# Fitting two helices around a tryptophan

A tryptophan sits on a helix of our target, a 4'-phosphopantetheinyl transferase domain-containing protein from Sphingomonadaceae. Around it lie proline-rich loops and scattered charges, and facing it is a 65-residue minibinder with two helices. Every structure and outcome here is computed, and none rests on a binding measurement.

Target: MHAPVWHTGALPRRFAVGDAPFAWVVRLDDPIVETMARQAPLRSSDLADLASRPQAGMRSLRRQLTKVLIALASGAHPDSISIERLPAGALRVTAPEGWHVSVAGHWPHAAIAIARCPLGVDIEPIGALPPPPDALTIGERHQLRHGTAQDALRRWTAKEAHAKAWGVAAQIDPAHIHTCVSGNQLTAMSREGRTLCDLANLGGLLAALARPVWCGRSNT

Starting binder: LTIRQEVNIRFIAYFKAMIPYLRKLIKKLEKDGSAKGKRELARAKKELEQAKEKVKTFAEKAEGY

Computed backbone of the complex, before any changes:
Amino acid sequence: MHAPVWHTGALPRRFAVGDAPFAWVVRLDDPIVETMARQAPLRSSDLADLASRPQAGMRSLRRQLTKVLIALASGAHPDSISIERLPAGALRVTAPEGWHVSVAGHWPHAAIAIARCPLGVDIEPIGALPPPPDALTIGERHQLRHGTAQDALRRWTAKEAHAKAWGVAAQIDPAHIHTCVSGNQLTAMSREGRTLCDLANLGGLLAALARPVWCGRSNT
Amino acid sequence: LTIRQEVNIRFIAYFKAMIPYLRKLIKKLEKDGSAKGKRELARAKKELEQAKEKVKTFAEKAEGY
């Protein structure tokens, strides 16, 4: 697996998404971001999806930027990008084919990650309160007994990304996702399978990107 | 309710319980004029605001984003 590309700021005029995921972490309150977003109009299906959700303005902007990113990566026109929300809440890119997306938000920040394979992304402010202890497995609580609140937050952020990568974020208790640390990466395991989770610290923001691992490294 | 909505409600209860504890701690620390007491006061106030934000955030997650 190739390491993710972590990008902040304005998008380049050209790039290609190869075997590595591309994760764009951006401030939604930056005025230049609104200019970029106008390139990708919202369709009636986007508006219907967003109308019932909290923070509709932020989510509208993030949806537009998601379409801009996919258009830039795929070479398609922003008007031709089609995204739907599945019944379980995950986003699916229906046009162009072969693209996967995951998004996360913590105002004023958003993360938008795209790849040619399934993935999940999550972000948390550095220094945020850690999750409640009952969000962790017994093994994780043991491993963290001498750890910091930041160590617990890393486990939490990875669990959120893992759940999104499997499309089960609405359907899983984070206490049923077990994480193991290796440097800047974690492996996460649940009933659905295993992910490799890449972590980054991006200007006071902790980000995690999870990808399913299909290789036979498991004894289960 | 979905499993995640139930989990988010559980997390809301946890952070809500922190709020009265932190308010009592802040009142105690406001009476302590030491340098250590002032640093702990600033931290407790920050944690109180974070706990309130977590309650709001998990309430939004329980409703879906």

That tryptophan is the target's W156. A script picks the swaps, and each variant is compared with the working design, the best so far. Swapped residues always belong to the binder, and the partners they touch belong to the target.

## The helix ends and the charged rim

Q: Early in helix 1, I3 rests against the target's Q171, I172 and D173, while R4 pairs with E160 and contacts A170. Should I worry about I3K/R4F?

A: Yes, predicted binding is far worse, with no reliable placement on the target. Lysine may suit the snug isoleucine site poorly, or phenylalanine may crowd its neighbors.

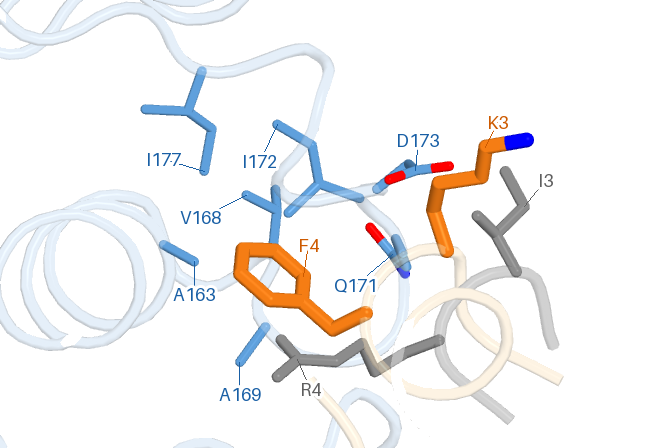
I3K/R4F overlaid near the target's A169, Q171 and I172, with old side chains gray, new ones orange and target residues blue. Each close-up shows one of several predicted models, with close polar atoms joined by dashes; the text counts only contacts that most of the models share.

Q: T2, before helix 1, grazes the target's A170. Q50, in helix 2, hydrogen-bonds to the G127 backbone and leans on L129. Is T2E/Q50T an upgrade?

A: No, it's a large predicted downgrade, and the docking becomes uncertain. Threonine may be too short to reach G127, though T2E could also be responsible.

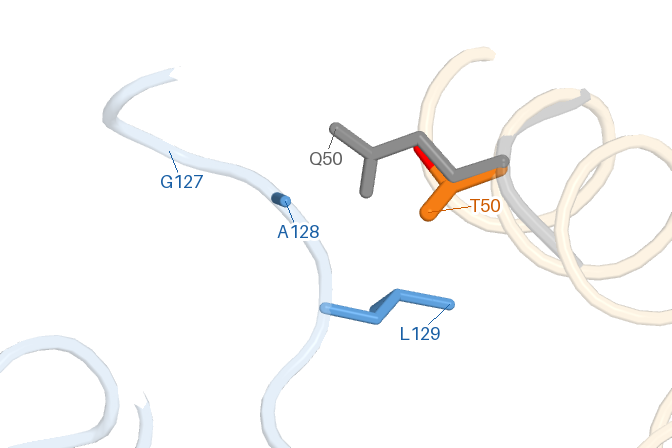
Q50T overlaid beside the target's G127, A128 and L129.

Q: R10 in helix 1 forms salt bridges with the target's D134 and D173, and K54 in helix 2 forms one with E124. Does R10L/K54L help or harm?

A: It harms predicted binding badly, leaving no dependable complex. Leucine can neither pair with an acid nor hydrogen-bond through its side chain, a likely problem on this polar rim.

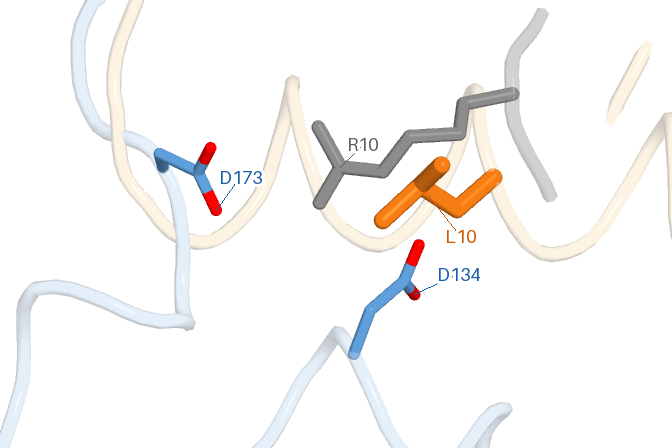
R10L overlaid near the target's D134 and D173.

Q: F15 in helix 1 covers the target's L129 and P132, and E60 in helix 2 touches P54. Would you keep F15T/E60D?

A: Drop it; modelled binding suffers greatly and no clear arrangement emerges. Losing the ring's nonpolar surface is a plausible cause, and both replacements are also poorer helix formers.

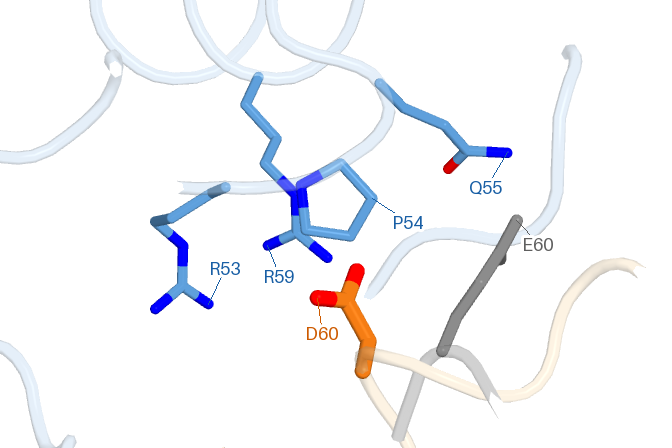
E60D overlaid near the target's R53, P54 and R59.

Q: The binder's R4 and K54 make salt bridges to the target's E160 and E124. Does R4Q/K54Q weaken the interaction?

A: No, it is predicted to tighten, and this becomes the working design. Q4 nestles against A169 and A170, keeping its backbone bond to A170, while Q54 hydrogen-bonds to the L129 backbone. The binder's I3 gains a backbone bond to A170, and its K61 takes over E124. Glutamine may work because it adds a polar contact while another lysine serves the acid.

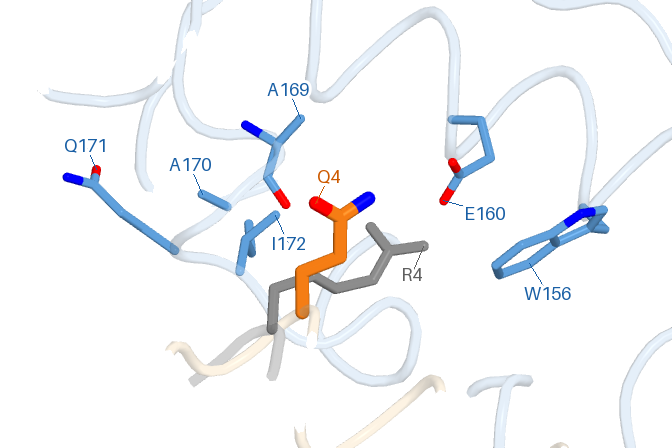
R4Q beside the target's E160, A169 and A170.

## The tail and the central patch

Q: Neither A13 in helix 1 nor Y65 at the tail holds a lasting target contact. After A13K/Y65P, how well does this binder bind?

A: Probably about as well as before, so the working design stays. K13 finds no partner. The backbone of P65 bonds to the target's R53, and that of the binder's G64 to R59, without evident benefit.

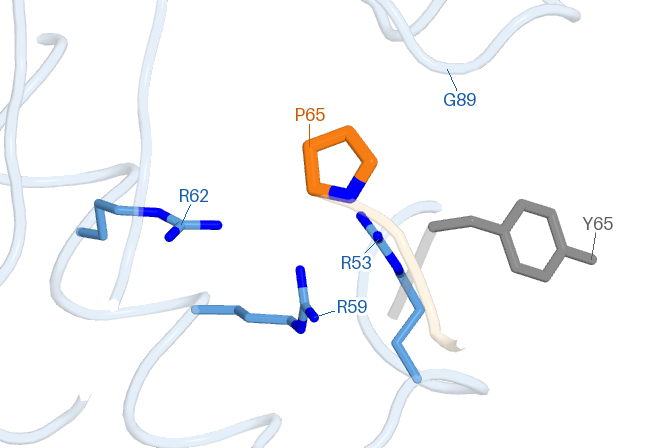
Y65P near the target's R53, R59 and R62.

Q: In helix 2, E47 only brushes the target's L129, and K61 pairs with E124. Could E47D/K61E wreck binding?

A: Yes, it is predicted to worsen sharply, with no trustworthy docking. K61E puts an acid opposite an acid, making repulsion the likelier explanation, although E47D is not tested alone.

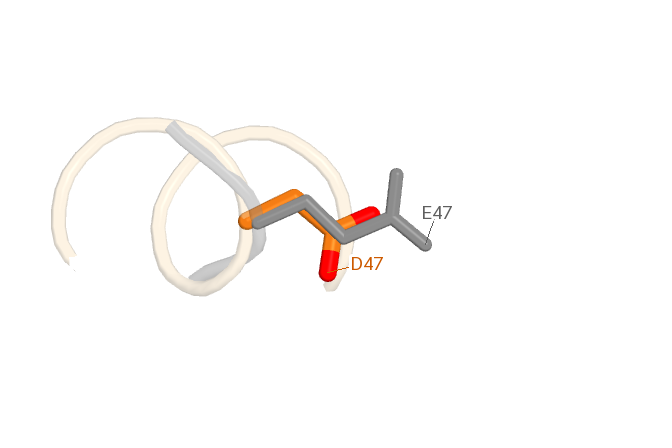
E47D overlaid, with no target residue close enough to draw.

Q: F11 in helix 1 sits among the target's P131, P132, A135 and W156, while Y65 has no regular partner. Is F11D/Y65R an upgrade?

A: No, it's a steep computed downgrade, and the binder finds no convincing position. Burying aspartate in a nonpolar pocket is probably costly. R65 may also be unwelcome near the target's arginines.

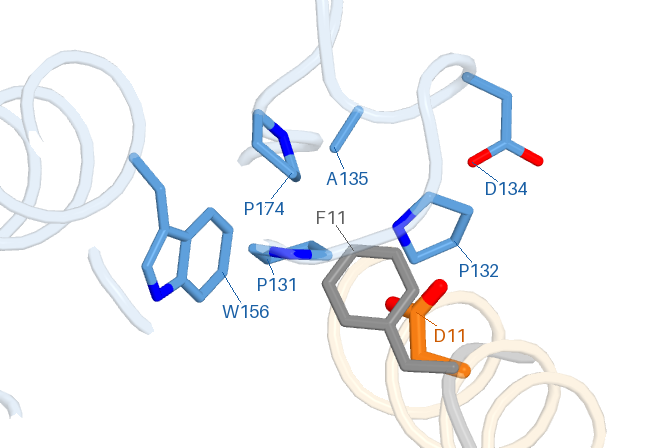
F11D overlaid among the target's P131, P132, A135 and W156.

Q: Late in helix 2, E60 now skims the target's Q55, and E63 skims P54. Plainly, does E60L/E63F help or harm?

A: Neither, by the prediction. L60 settles against Q55, but F63 still hardly reaches P54. Extra nonpolar surface seems to buy little when so much stays exposed.

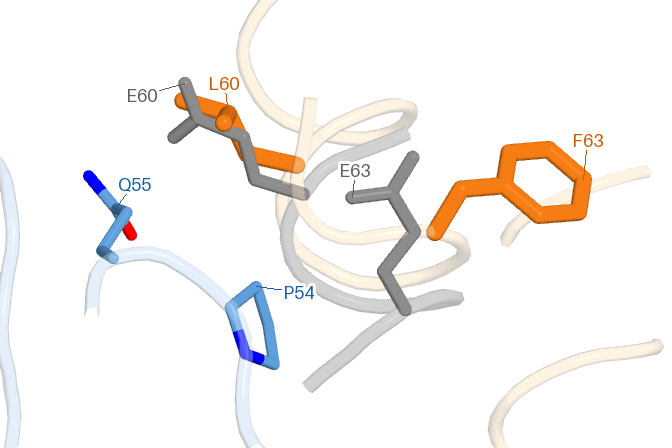
E60L/E63F beside the target's P54 and Q55.

Q: Q4 lies against the target's A169 and A170, and F58 in helix 2 against W156. Keep Q4R/F58Y or drop it?

A: Either way; predicted binding hardly shifts, so we stay put. R4 recovers the E160 salt bridge and bonds to the A169 backbone. However, Y58 only grazes P131 and W156, and the binder's I3 loses I172. The gains and losses may cancel.

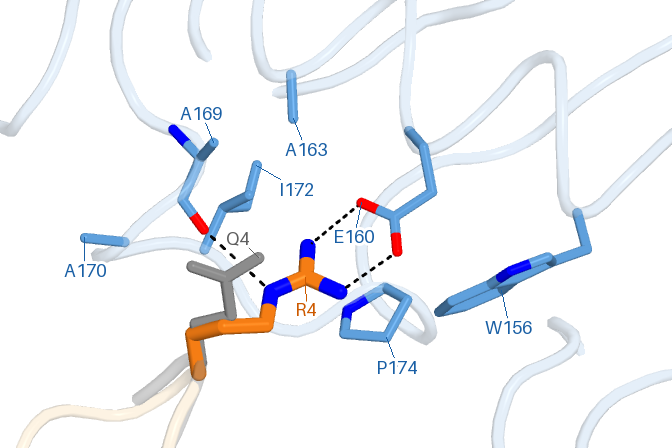
Q4R near the target's E160, A169 and A170.

Q: F11 occupies the pocket beside the target's W156, and E63 lightly touches P54. Does F11Y/E63W weaken the interaction?

A: Yes, the predicted interaction weakens. Y11 keeps P132, A135 and W156 but loses P131, while W63 makes only glancing contact with P54. The added hydroxyl may fit the nonpolar pocket poorly.

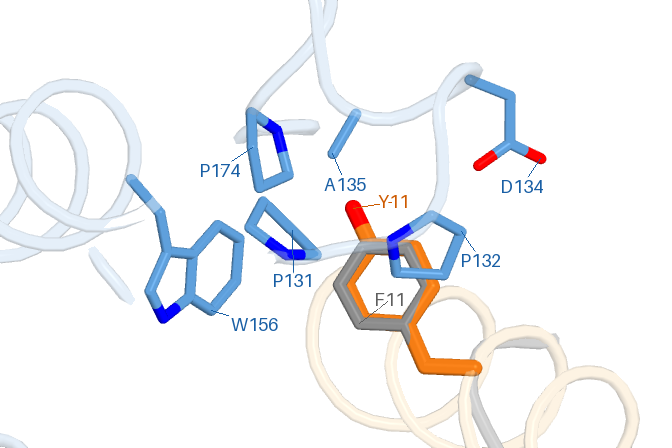
F11Y among the target's P131, P132, A135 and W156.

Q: R10 pairs with the target's D134, and the backbone of G64 in the tail bonds to R53. How does the binder fare after R10H/G64D?

A: It probably binds far less well, and its placement is unresolved. Histidine is shorter than arginine and mostly uncharged, so the salt bridge is likely lost. Aspartate may also restrict a backbone shape that glycine allows.

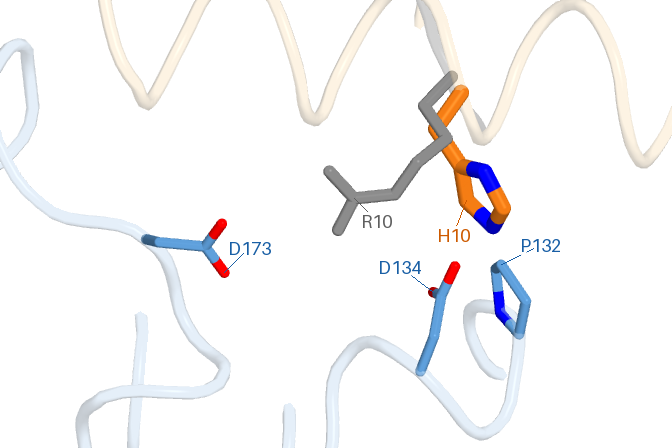
R10H overlaid near the target's P132, D134 and D173.

Q: I3 lines the target's loop from Q171 to D173, and F11 meets its prolines and W156. Should I3H/F11M worry me?

A: Yes, modelled binding falls a long way, with no credible complex. Methionine is nonpolar but lacks a flat ring, and histidine is more polar than isoleucine. Either mismatch could be enough.

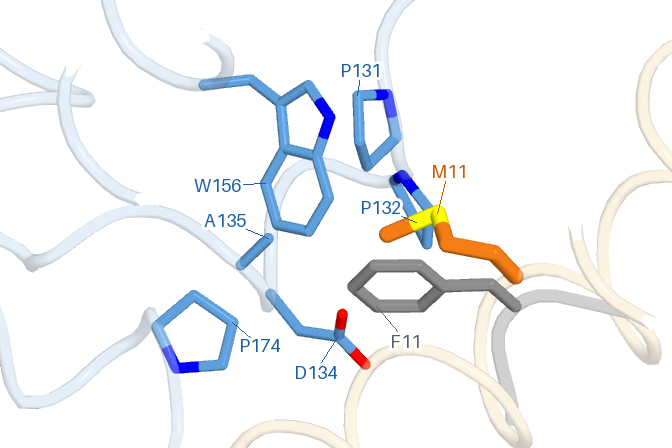
F11M overlaid near the target's P131, P132 and W156.

Q: F11 and Y14, a helical turn apart, both touch the target's P132. Is F11W/Y14M an upgrade?

A: No, it's a major predicted downgrade, without a settled binding mode. Tryptophan may overfill the pocket, while Y14M removes a ring from the proline's surface. Aromatic rings often stack well against prolines.

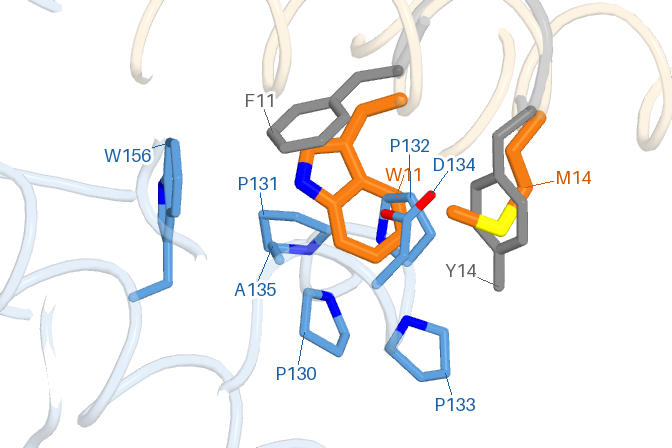
F11W/Y14M overlaid beside the target's P131, P132, P133 and W156.

## The arginine cluster and the flanking loops

Q: E63 has a faint contact with the target's P54, and Y65 has no persistent one. Does E63W/Y65P help or harm?

A: It helps in the model and becomes the working design. W63 lies against P54, and its backbone bonds to R53. P65 touches V103 and makes backbone bonds to R59 and R85. The binder's G64 switches from R53 to R59, its K61 adds a salt bridge to D122, and its M18 leaves L129.

Both swaps appeared earlier, with other partners, without a gain. They may cooperate here, with the rigid proline shaping the tail as the tryptophan covers P54.

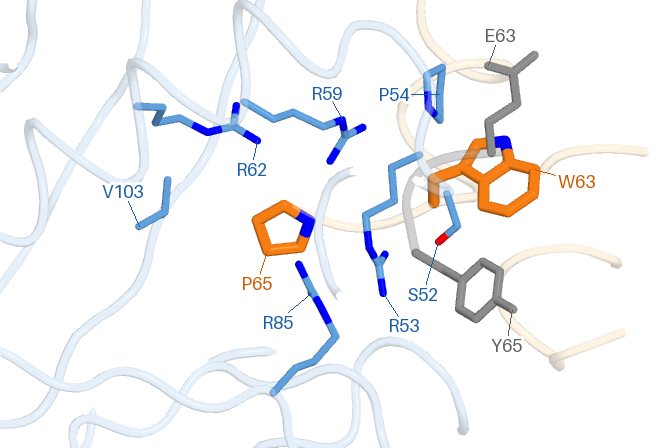
E63W/Y65P among the target's R53, P54, R59, R85 and V103.

Q: F58 leans on the target's W156, while nearby A62 in helix 2 has no stable partner. Would you keep F58Y/A62F?

A: It makes little predicted difference, so the working design stands. Y58 stays against W156 and adds a hydrogen bond to it, F62 finds no partner, and the binder's Q4 loses A169. Position 58 appears to tolerate either ring.

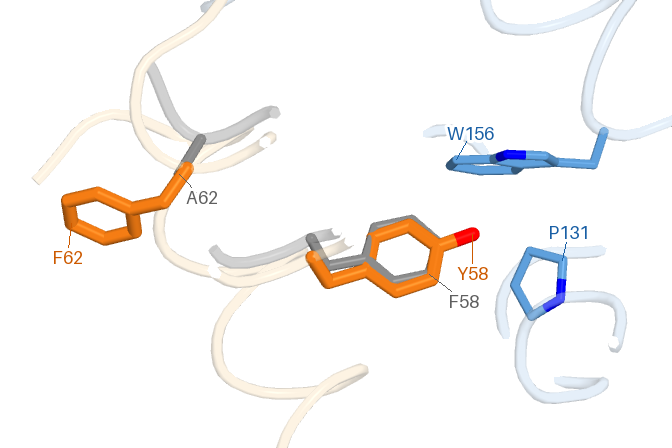
F58Y/A62F near the target's P131 and W156.

Q: I3 lies along the target's Q171 to D173, and Q54 bonds to the L129 backbone. Does I3S/Q54N weaken the interaction?

A: Yes, severely in the prediction, and the docking is no longer dependable. Both side chains shrink, so serine may leave a gap and asparagine may fall short of L129.

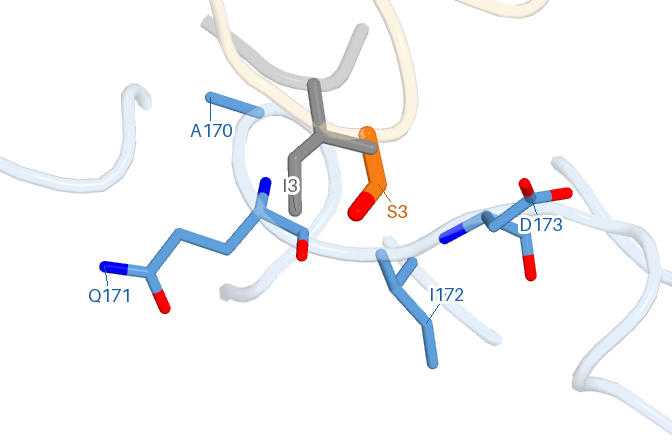
I3S overlaid beside the target's A170, Q171, I172 and D173.

Q: Q4 contacts the target's A169 and A170, while Q50 bonds to the G127 backbone and touches L129. What about binding after Q4R/Q50R?

A: It is probably much as before, and neither swap carries forward. R4 again reaches E160, and R50 preserves the G127 bond and L129 contact, suggesting that reach matters more than charge at 50. Restoring R4 has twice come without a net cost, hinting that K54Q drove the earlier gain, though no variant isolates it.

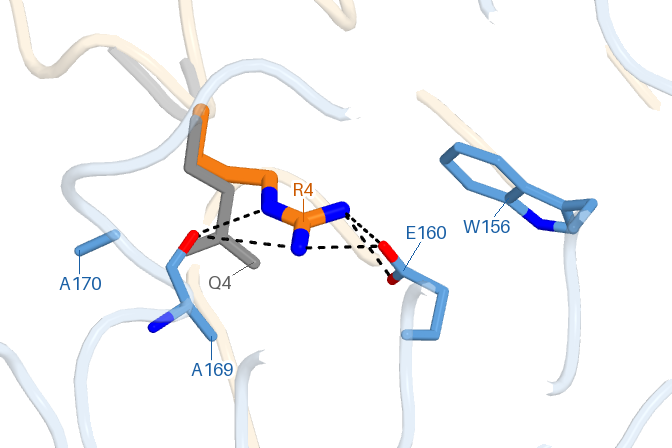
Q4R near the target's W156, E160, A169 and A170.

## What this target wants

The best design carries R4Q/K54Q/E63W/Y65P. It is predicted to bind better than the start, with a confidently modelled interface.

Final binder: LTIQQEVNIRFIAYFKAMIPYLRKLIKKLEKDGSAKGKRELARAKKELEQAKEQVKTFAEKAWGP

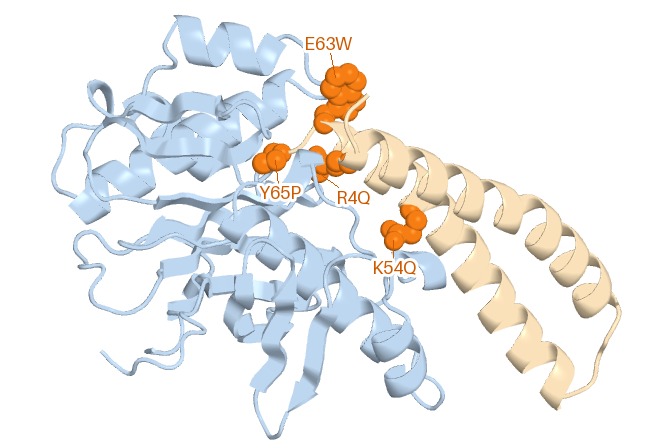
The final complex, with the target pale blue, the binder pale orange and side chains changed from the start as orange spheres.

The predictions favor an aromatic center: the binder's F11 in the pocket beside the target's W156, Y14 and F15 along the proline-rich loop, and phenylalanine or tyrosine at 58. Isoleucine at binder position 3 suits the loop around the target's I172.

Around that center, they favor long polar side chains: glutamine or arginine at binder positions 4 and 50, and glutamine at 54, all near the target's backbone. The binder's R10 supplies a positive charge for the target's D134, and its K61 does so for D122 and E124. At the tail, W63 and P65 together, with G64 between them, present backbone groups to the target's arginines.

The predictions argue against replacing the binder's F11 or I3, removing the charge at 10, reversing it at 61, or shortening 50 and 54. Because every swap comes paired with another, each of these preferences remains an inference.